# Substitutions in a minibinder against a phage-related protein

The target is a phage-related protein from Nitrobacteraceae, possibly a single domain of it.

Target sequence: MWTYRCYDDGGSLNLWQRWYDATTTAQGSHSSVFDNLEGRDVWKKPYSDILDKKNKIIEIRLTDAAKIEWRVLGFYGTARREFIVVAICNHKQKVYDPADVKKTAVKRKKEIEANPKKALACVRPT

The starting binder has 67 residues: MAKIKLSKKELKKLKKRLKEIDKEIDKDGSITWEQYIEYMGIQALIDANSGKLKKPYIKYAEEYLKQ

Structure prediction before any mutation:
Amino acid sequence: MWTYRCYDDGGSLNLWQRWYDATTTAQGSHSSVFDNLEGRDVWKKPYSDILDKKNKIIEIRLTDAAKIEWRVLGFYGTARREFIVVAICNHKQKVYDPADVKKTAVKRKKEIEANPKKALACVRPT
Amino acid sequence: MAKIKLSKKELKKLKKRLKEIDKEIDKDGSITWEQYIEYMGIQALIDANSGKLKKPYIKYAEEYLKQ
């Protein structure tokens, strides 16, 4: 069973839940993708891909009802089947929005590695 | 954790395994949790052997050695 932590950006809701609540067009696709991933031991294409091989940042891919391509960015935790969410972005014609989101994800990963309390337990949005 | 001493054979084997994992990732276009933990553990051991291991990464070496 997969478990999650979310980067703590100081909000009253975790960043993943905030995005999910604000992005209603993605909720169906998000549920379908994560239902599929959570049934697997191995996360791979087409739903999961490596975004940054050097820093081992993973992107989870979904396309919403409005045809916007979203990416949930994270990395694996030291606990078995733990995924730590650090950022969410969209992807359009080889361009990420926000443009610096890869840099943000790497920075947040390093923050969490240095201080585990920078990632709090969270549940997959539903 | 104390400094880890590796023989030349052990070090060479670990570096070879890191390269193998990178090739698997390139071939598949993905990384598994098991590959991630093994990679991080091996890299931490190599860093510890050369005196370069930073404190936040000690846990990866410890977890690898529990096997």

The target's site combines strand residues (I50, K56, I58, Y76), loops (V42 to K44, K53, G77 to R81) and helical residues (K109, E113, A114, P116). All structures and binding effects here are computed, with no experimental measurement. Each variant is compared with the baseline, the best design so far.

## I to F at position 25, D to L at position 28

What binding outcome is predicted? Severely impaired binding, with no reliable pose.

In the first helix, binder I25 rests on target I50 and K56, while D28 only grazes target K45. The ring may crowd its neighbors, though the lost charge could also matter.

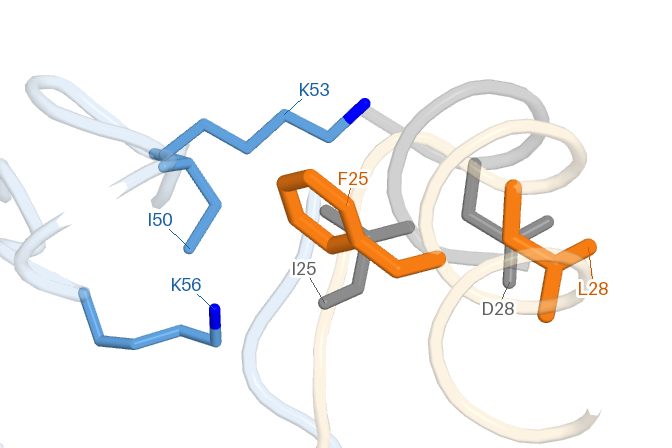
Substitutions at 25 (I to F) and 28 (D to L) near target I50, K53 and K56, with old side chains gray, new ones orange and target residues blue. These views use one predicted model apiece and draw its polar contacts as dashes; the discussion ignores those that don't recur across predictions.

## I to V at position 31, Y to I at position 39

Does this variant lose predicted affinity? Yes, a great deal, and its placement becomes uncertain.

Binder loop residue I31 packs against target I50, K56 and I58, and Y39, in the second helix, against target K56. Both replacements are smaller and may leave this patch underfilled.

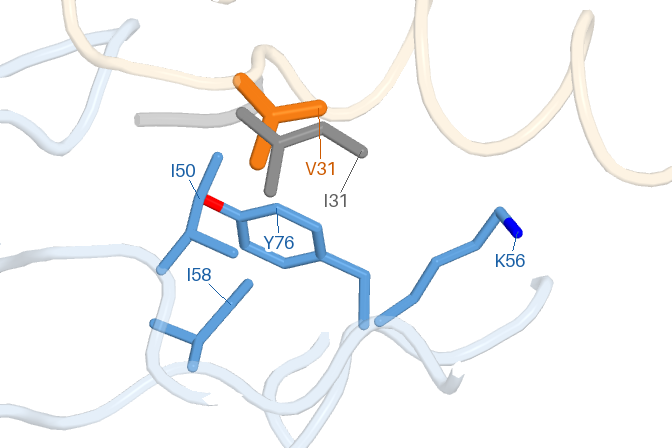
I to V at position 31, with target I50, K56, I58 and Y76.

## D to E at position 22, Y to H at position 36

Is the binder improved? It appears not; predicted binding worsens sharply, and no convincing complex forms.

Binder D22 makes a salt bridge with target K56. Binder Y36 lies against target K56 and Y76 and hydrogen-bonds to K109. Glutamate keeps the charge but reaches farther, and histidine is shorter than tyrosine, so either could upset the geometry.

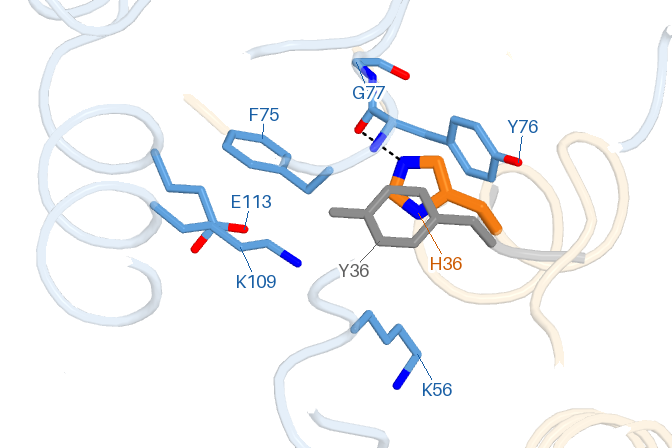
Y to H at position 36, with target K56, Y76 and K109.

## D to N at position 28, Y to M at position 36

Does this variant hold the target more tightly? Seemingly not; its modelled grip loosens.

Binder M36 packs on target K56, I58, F75 and Y76 but lacks tyrosine's hydrogen bond to K109. Binder Y57 also loses its bond to target E113, and N28 makes no lasting contact. Broader packing may not repay the lost polar interactions.

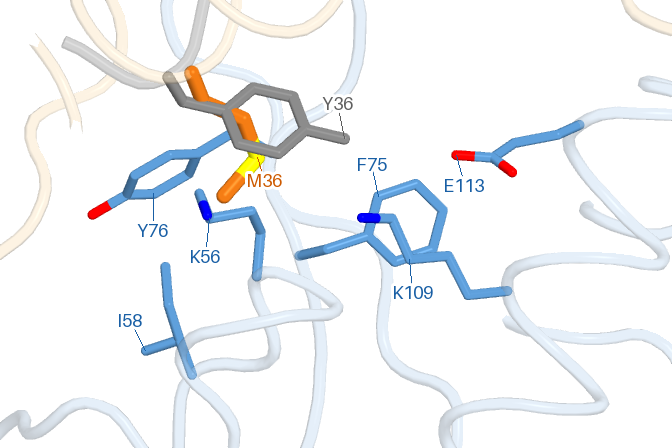
Y to M at position 36, with target K56, I58, F75, Y76 and K109.

## I to F at position 25, I to V at position 31

How does this pair affect predicted binding? It impairs it greatly, leaving no dependable pose.

Both binder isoleucines touch target I50 and K56, and enlarging one evidently does not compensate for trimming the other. Neither substitution is tested alone, so their separate effects remain unknown.

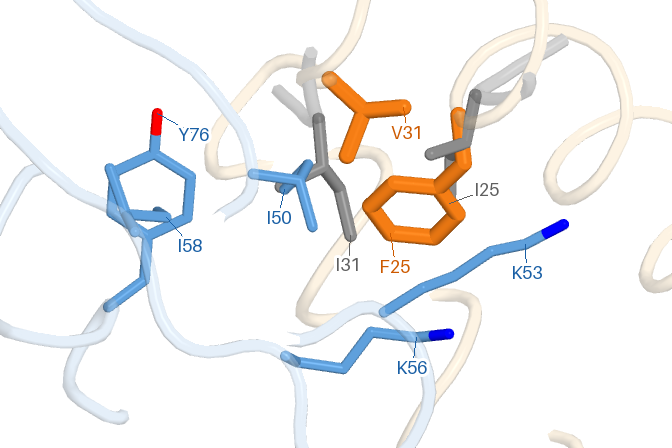
Substitutions at 25 (I to F) and 31 (I to V), with target I50, K56 and I58.

## S to A at position 30, I to M at position 31

Is this variant predicted to lose affinity? No, it gains affinity, and both substitutions enter the baseline.

Binder A30 touches target K44, as serine does. Binder M31 keeps isoleucine's packing and backbone hydrogen bond to target Y76, and now packs against Y76 too, perhaps because it is longer and more flexible. Binder W33 and E34 gain contact with target R81, while the first helix loses some contacts, including the salt bridge from D22.

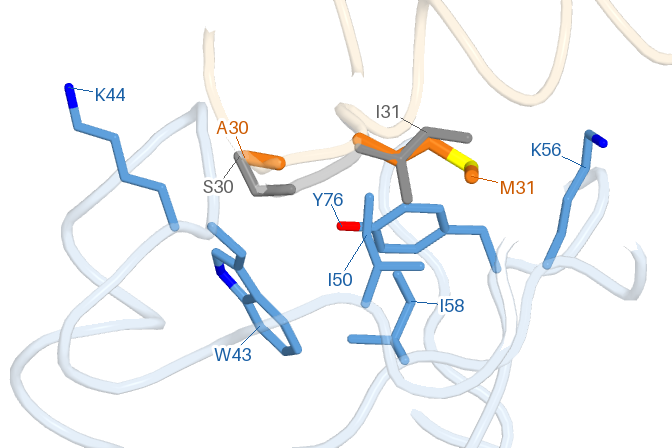
Substitutions at 30 (S to A) and 31 (I to M), with target K44, I50, I58 and Y76.

## E to L at position 34, Y to R at position 36

Does this pair improve the binder? It appears not; computed binding worsens.

Leucine cannot keep binder E34's salt bridge with target R81. Binder R36 bonds to the backbone of target G77 and A79 but gives up K56 and K109, lysines that may disfavor another positive charge. The pose shifts, and binder M31 and W33 lose their hydrogen bonds to target Y76 and G77, respectively.

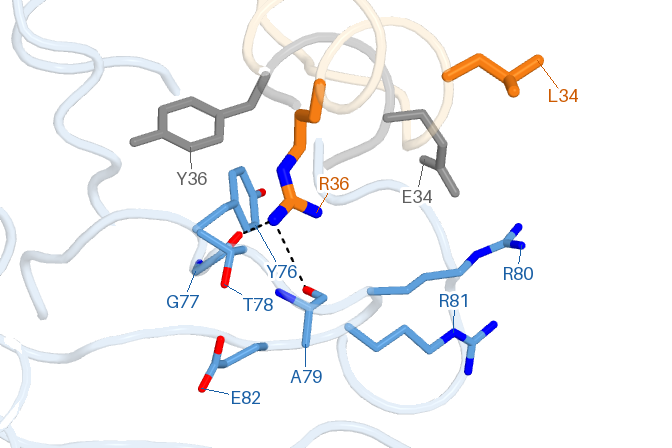
Substitutions at 34 (E to L) and 36 (Y to R), with target Y76 through E82.

## W to I at position 33, Y to R at position 60

Is the modelled hold any tighter? Seemingly not; it slackens.

Binder W33 packs on target Y76, A79, R80 and R81 and hydrogen-bonds to the backbone of G77 and A79. Isoleucine, smaller and without a side-chain donor, keeps only Y76. In the third helix, binder R60 loses tyrosine's contact with target T78. The binder shifts, plausibly because it has less purchase on this loop.

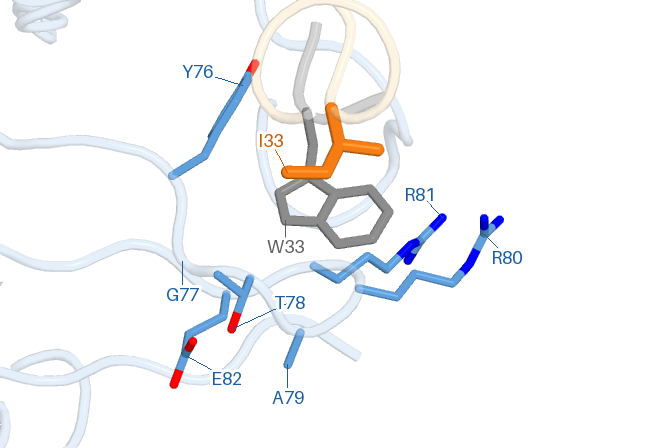
W to I at position 33, with target Y76 through E82.

## D to W at position 22, D to Q at position 26

What do the predictions show for binding? Heavy impairment, with no credible pose.

In this baseline, binder D22 only brushes target K53, while D26 forms a salt bridge with it. Removing both negative charges beside a lysine may be costly, as may tryptophan's bulk.

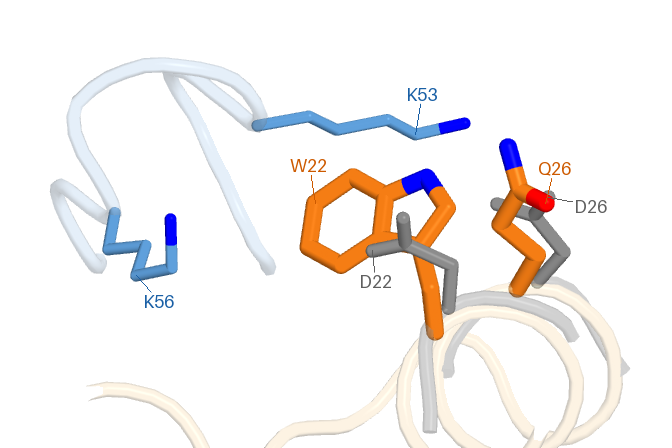
Substitutions at 22 (D to W) and 26 (D to Q), with target K53 and K56.

## Y to F at position 39, E to Q at position 63

Does predicted affinity fall? No, it rises, and this variant becomes the baseline.

Binder F39 still packs on target K56, suggesting that the hydroxyl is dispensable. Binder E63 has no stable contact, whereas Q63 hydrogen-bonds to the backbone of target T78. An amide can donate a hydrogen bond as a carboxylate cannot, but either substitution could supply the gain.

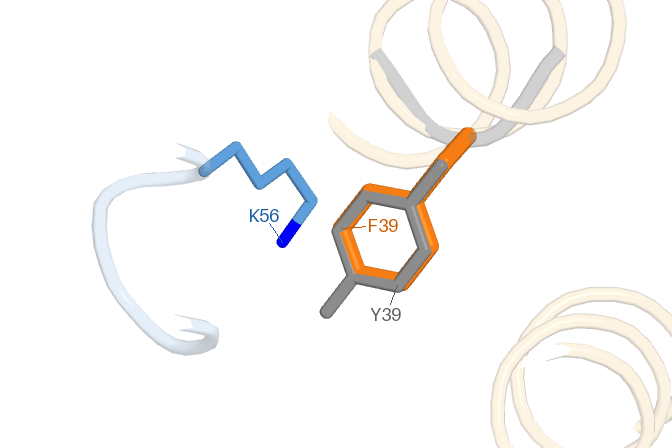
Y to F at position 39, with target K56.

## D to S at position 26, E to S at position 34

Is this a better binder? Apparently not; predicted binding weakens.

Binder S26 only skims target K53, losing the salt bridge. Position 34, already marginal in this baseline, remains so, and binder W33 loses contact with target R81. Short, neutral serines probably suit this basic surface less well, even though binder D22 regains its bridge to target K56.

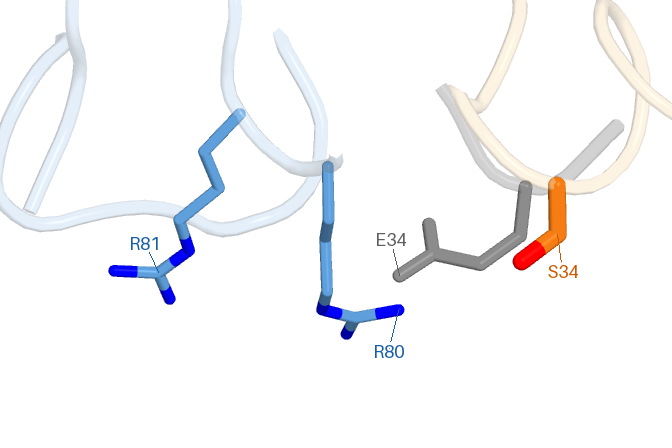
E to S at position 34, with target R80 and R81.

## D to S at position 22, A to L at position 30

Does this variant grip more firmly? Seemingly not; its predicted grip is far looser.

Binder S22 loses aspartate's contact with target K53, while L30 touches target K44 just as alanine does. These modest changes do not explain so large a drop.

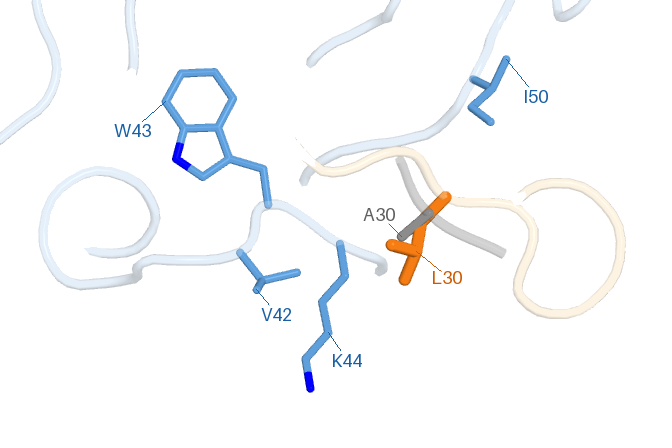
A to L at position 30, with target V42, W43, K44 and I50.

## M to I at position 31, W to K at position 33

How does computed binding respond? It is badly impaired, and the pose is unresolved.

Binder position 31 returns to isoleucine, which the starting design accommodates. Suspicion therefore falls more on binder K33, which replaces a broad ring with a positive charge near target R80 and R81, although its effect is not isolated.

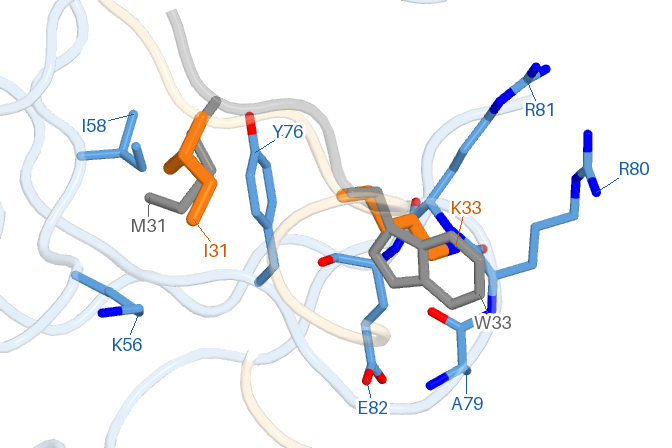
Substitutions at 31 (M to I) and 33 (W to K), laid onto the earlier design's pose, with target I58, Y76, R80 and R81.

## W to L at position 33, P to W at position 56

Is affinity lost in the prediction? Yes, much of it, and no trustworthy pose remains.

Leucine lacks binder W33's ring and hydrogen-bond donor for the target's G77 to R81 loop. Binder P56 sits against target A114, where tryptophan may be too large. Either change could unseat the binder.

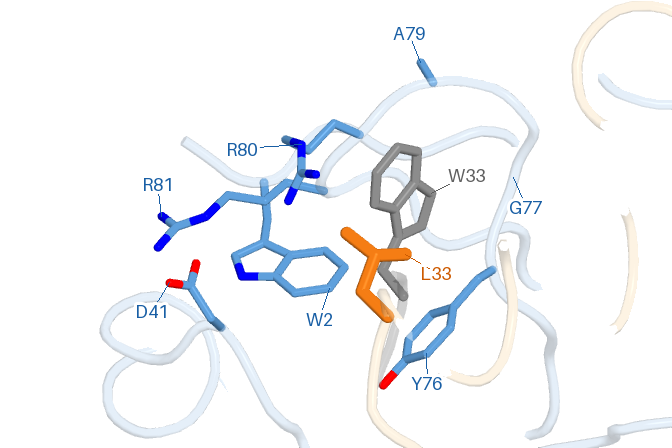
W to L at position 33, with target Y76, G77, A79, R80 and R81.

## Y to L at position 57, K to R at position 59

Do these substitutions improve the binder? It appears so; predicted binding strengthens, and both join the baseline.

Binder L57 keeps the packing on target E113, while binder Y60 takes over the hydrogen bond to it. Position 59 trades target T78 for P116, and binder Q63 loses its bond to T78. Binder M40 gains contact with target K56. The third helix may sit more comfortably this way.

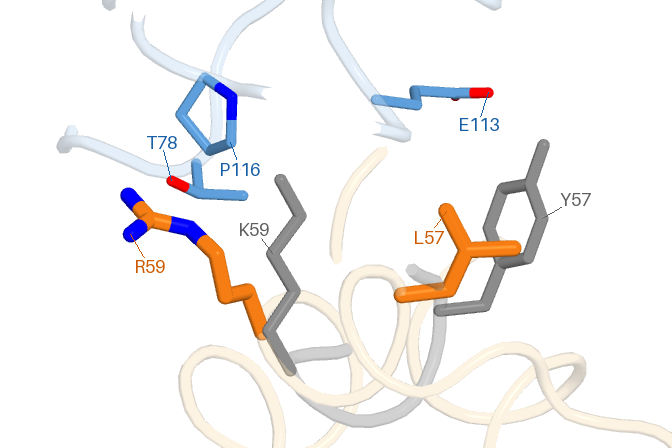
Substitutions at 57 (Y to L) and 59 (K to R), with target T78, E113 and P116.

## K to D at position 55, L to Y at position 57

Does this variant cling more tightly? Seemingly not; its computed hold weakens.

Binder Y57 again hydrogen-bonds to target E113, and binder Q63 to target T78. Position 55 has no stable target contact either way. The contacts do not explain the loss; leucine may fit better, or the charge reversal may hurt.

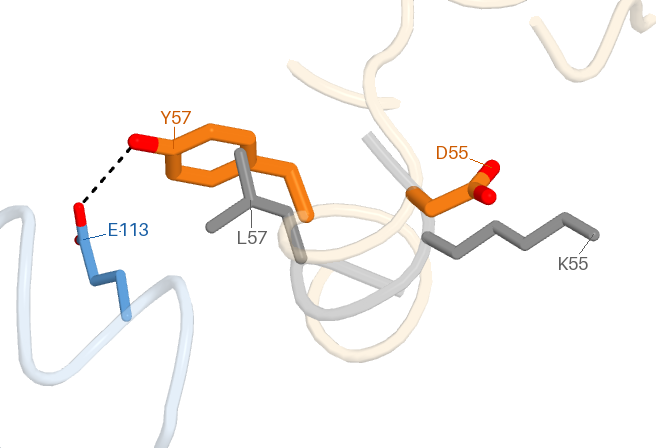
Substitutions at 55 (K to D) and 57 (L to Y), with target E113.

## What this target wants from a binder

The best design carries A30, M31, F39, L57, R59 and Q63. Its interface is confidently modelled, and its predicted binding is far better than at the start.

Final sequence: MAKIKLSKKELKKLKKRLKEIDKEIDKDGAMTWEQYIEFMGIQALIDANSGKLKKPLIRYAEQYLKQ

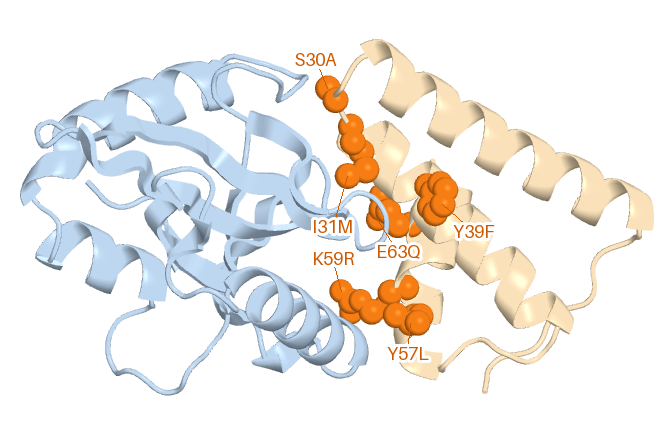
The final complex, with the target pale blue, the binder pale orange and side chains that differ from the start as orange spheres.

Because substitutions come in pairs, individual preferences are inferences. The predictions favor a core of binder M31 against target I50, K56, I58 and Y76, binder W33 along the target's G77 to R81 loop, and binder Y36 reaching target K109. Around it they favor a small residue at 30, an aromatic ring at 39, and acids at 26 and 34 facing target K53 and R81. In the third helix, they favor P56, L57, R59, Y60 and Q63, which together cover target T78, E113, A114 and P116.

The predictions argue against replacing binder W33 or Y36, shortening position 31, adding bulk at 22, 25, 30 or 56, and removing acids that face the target's lysines and arginines.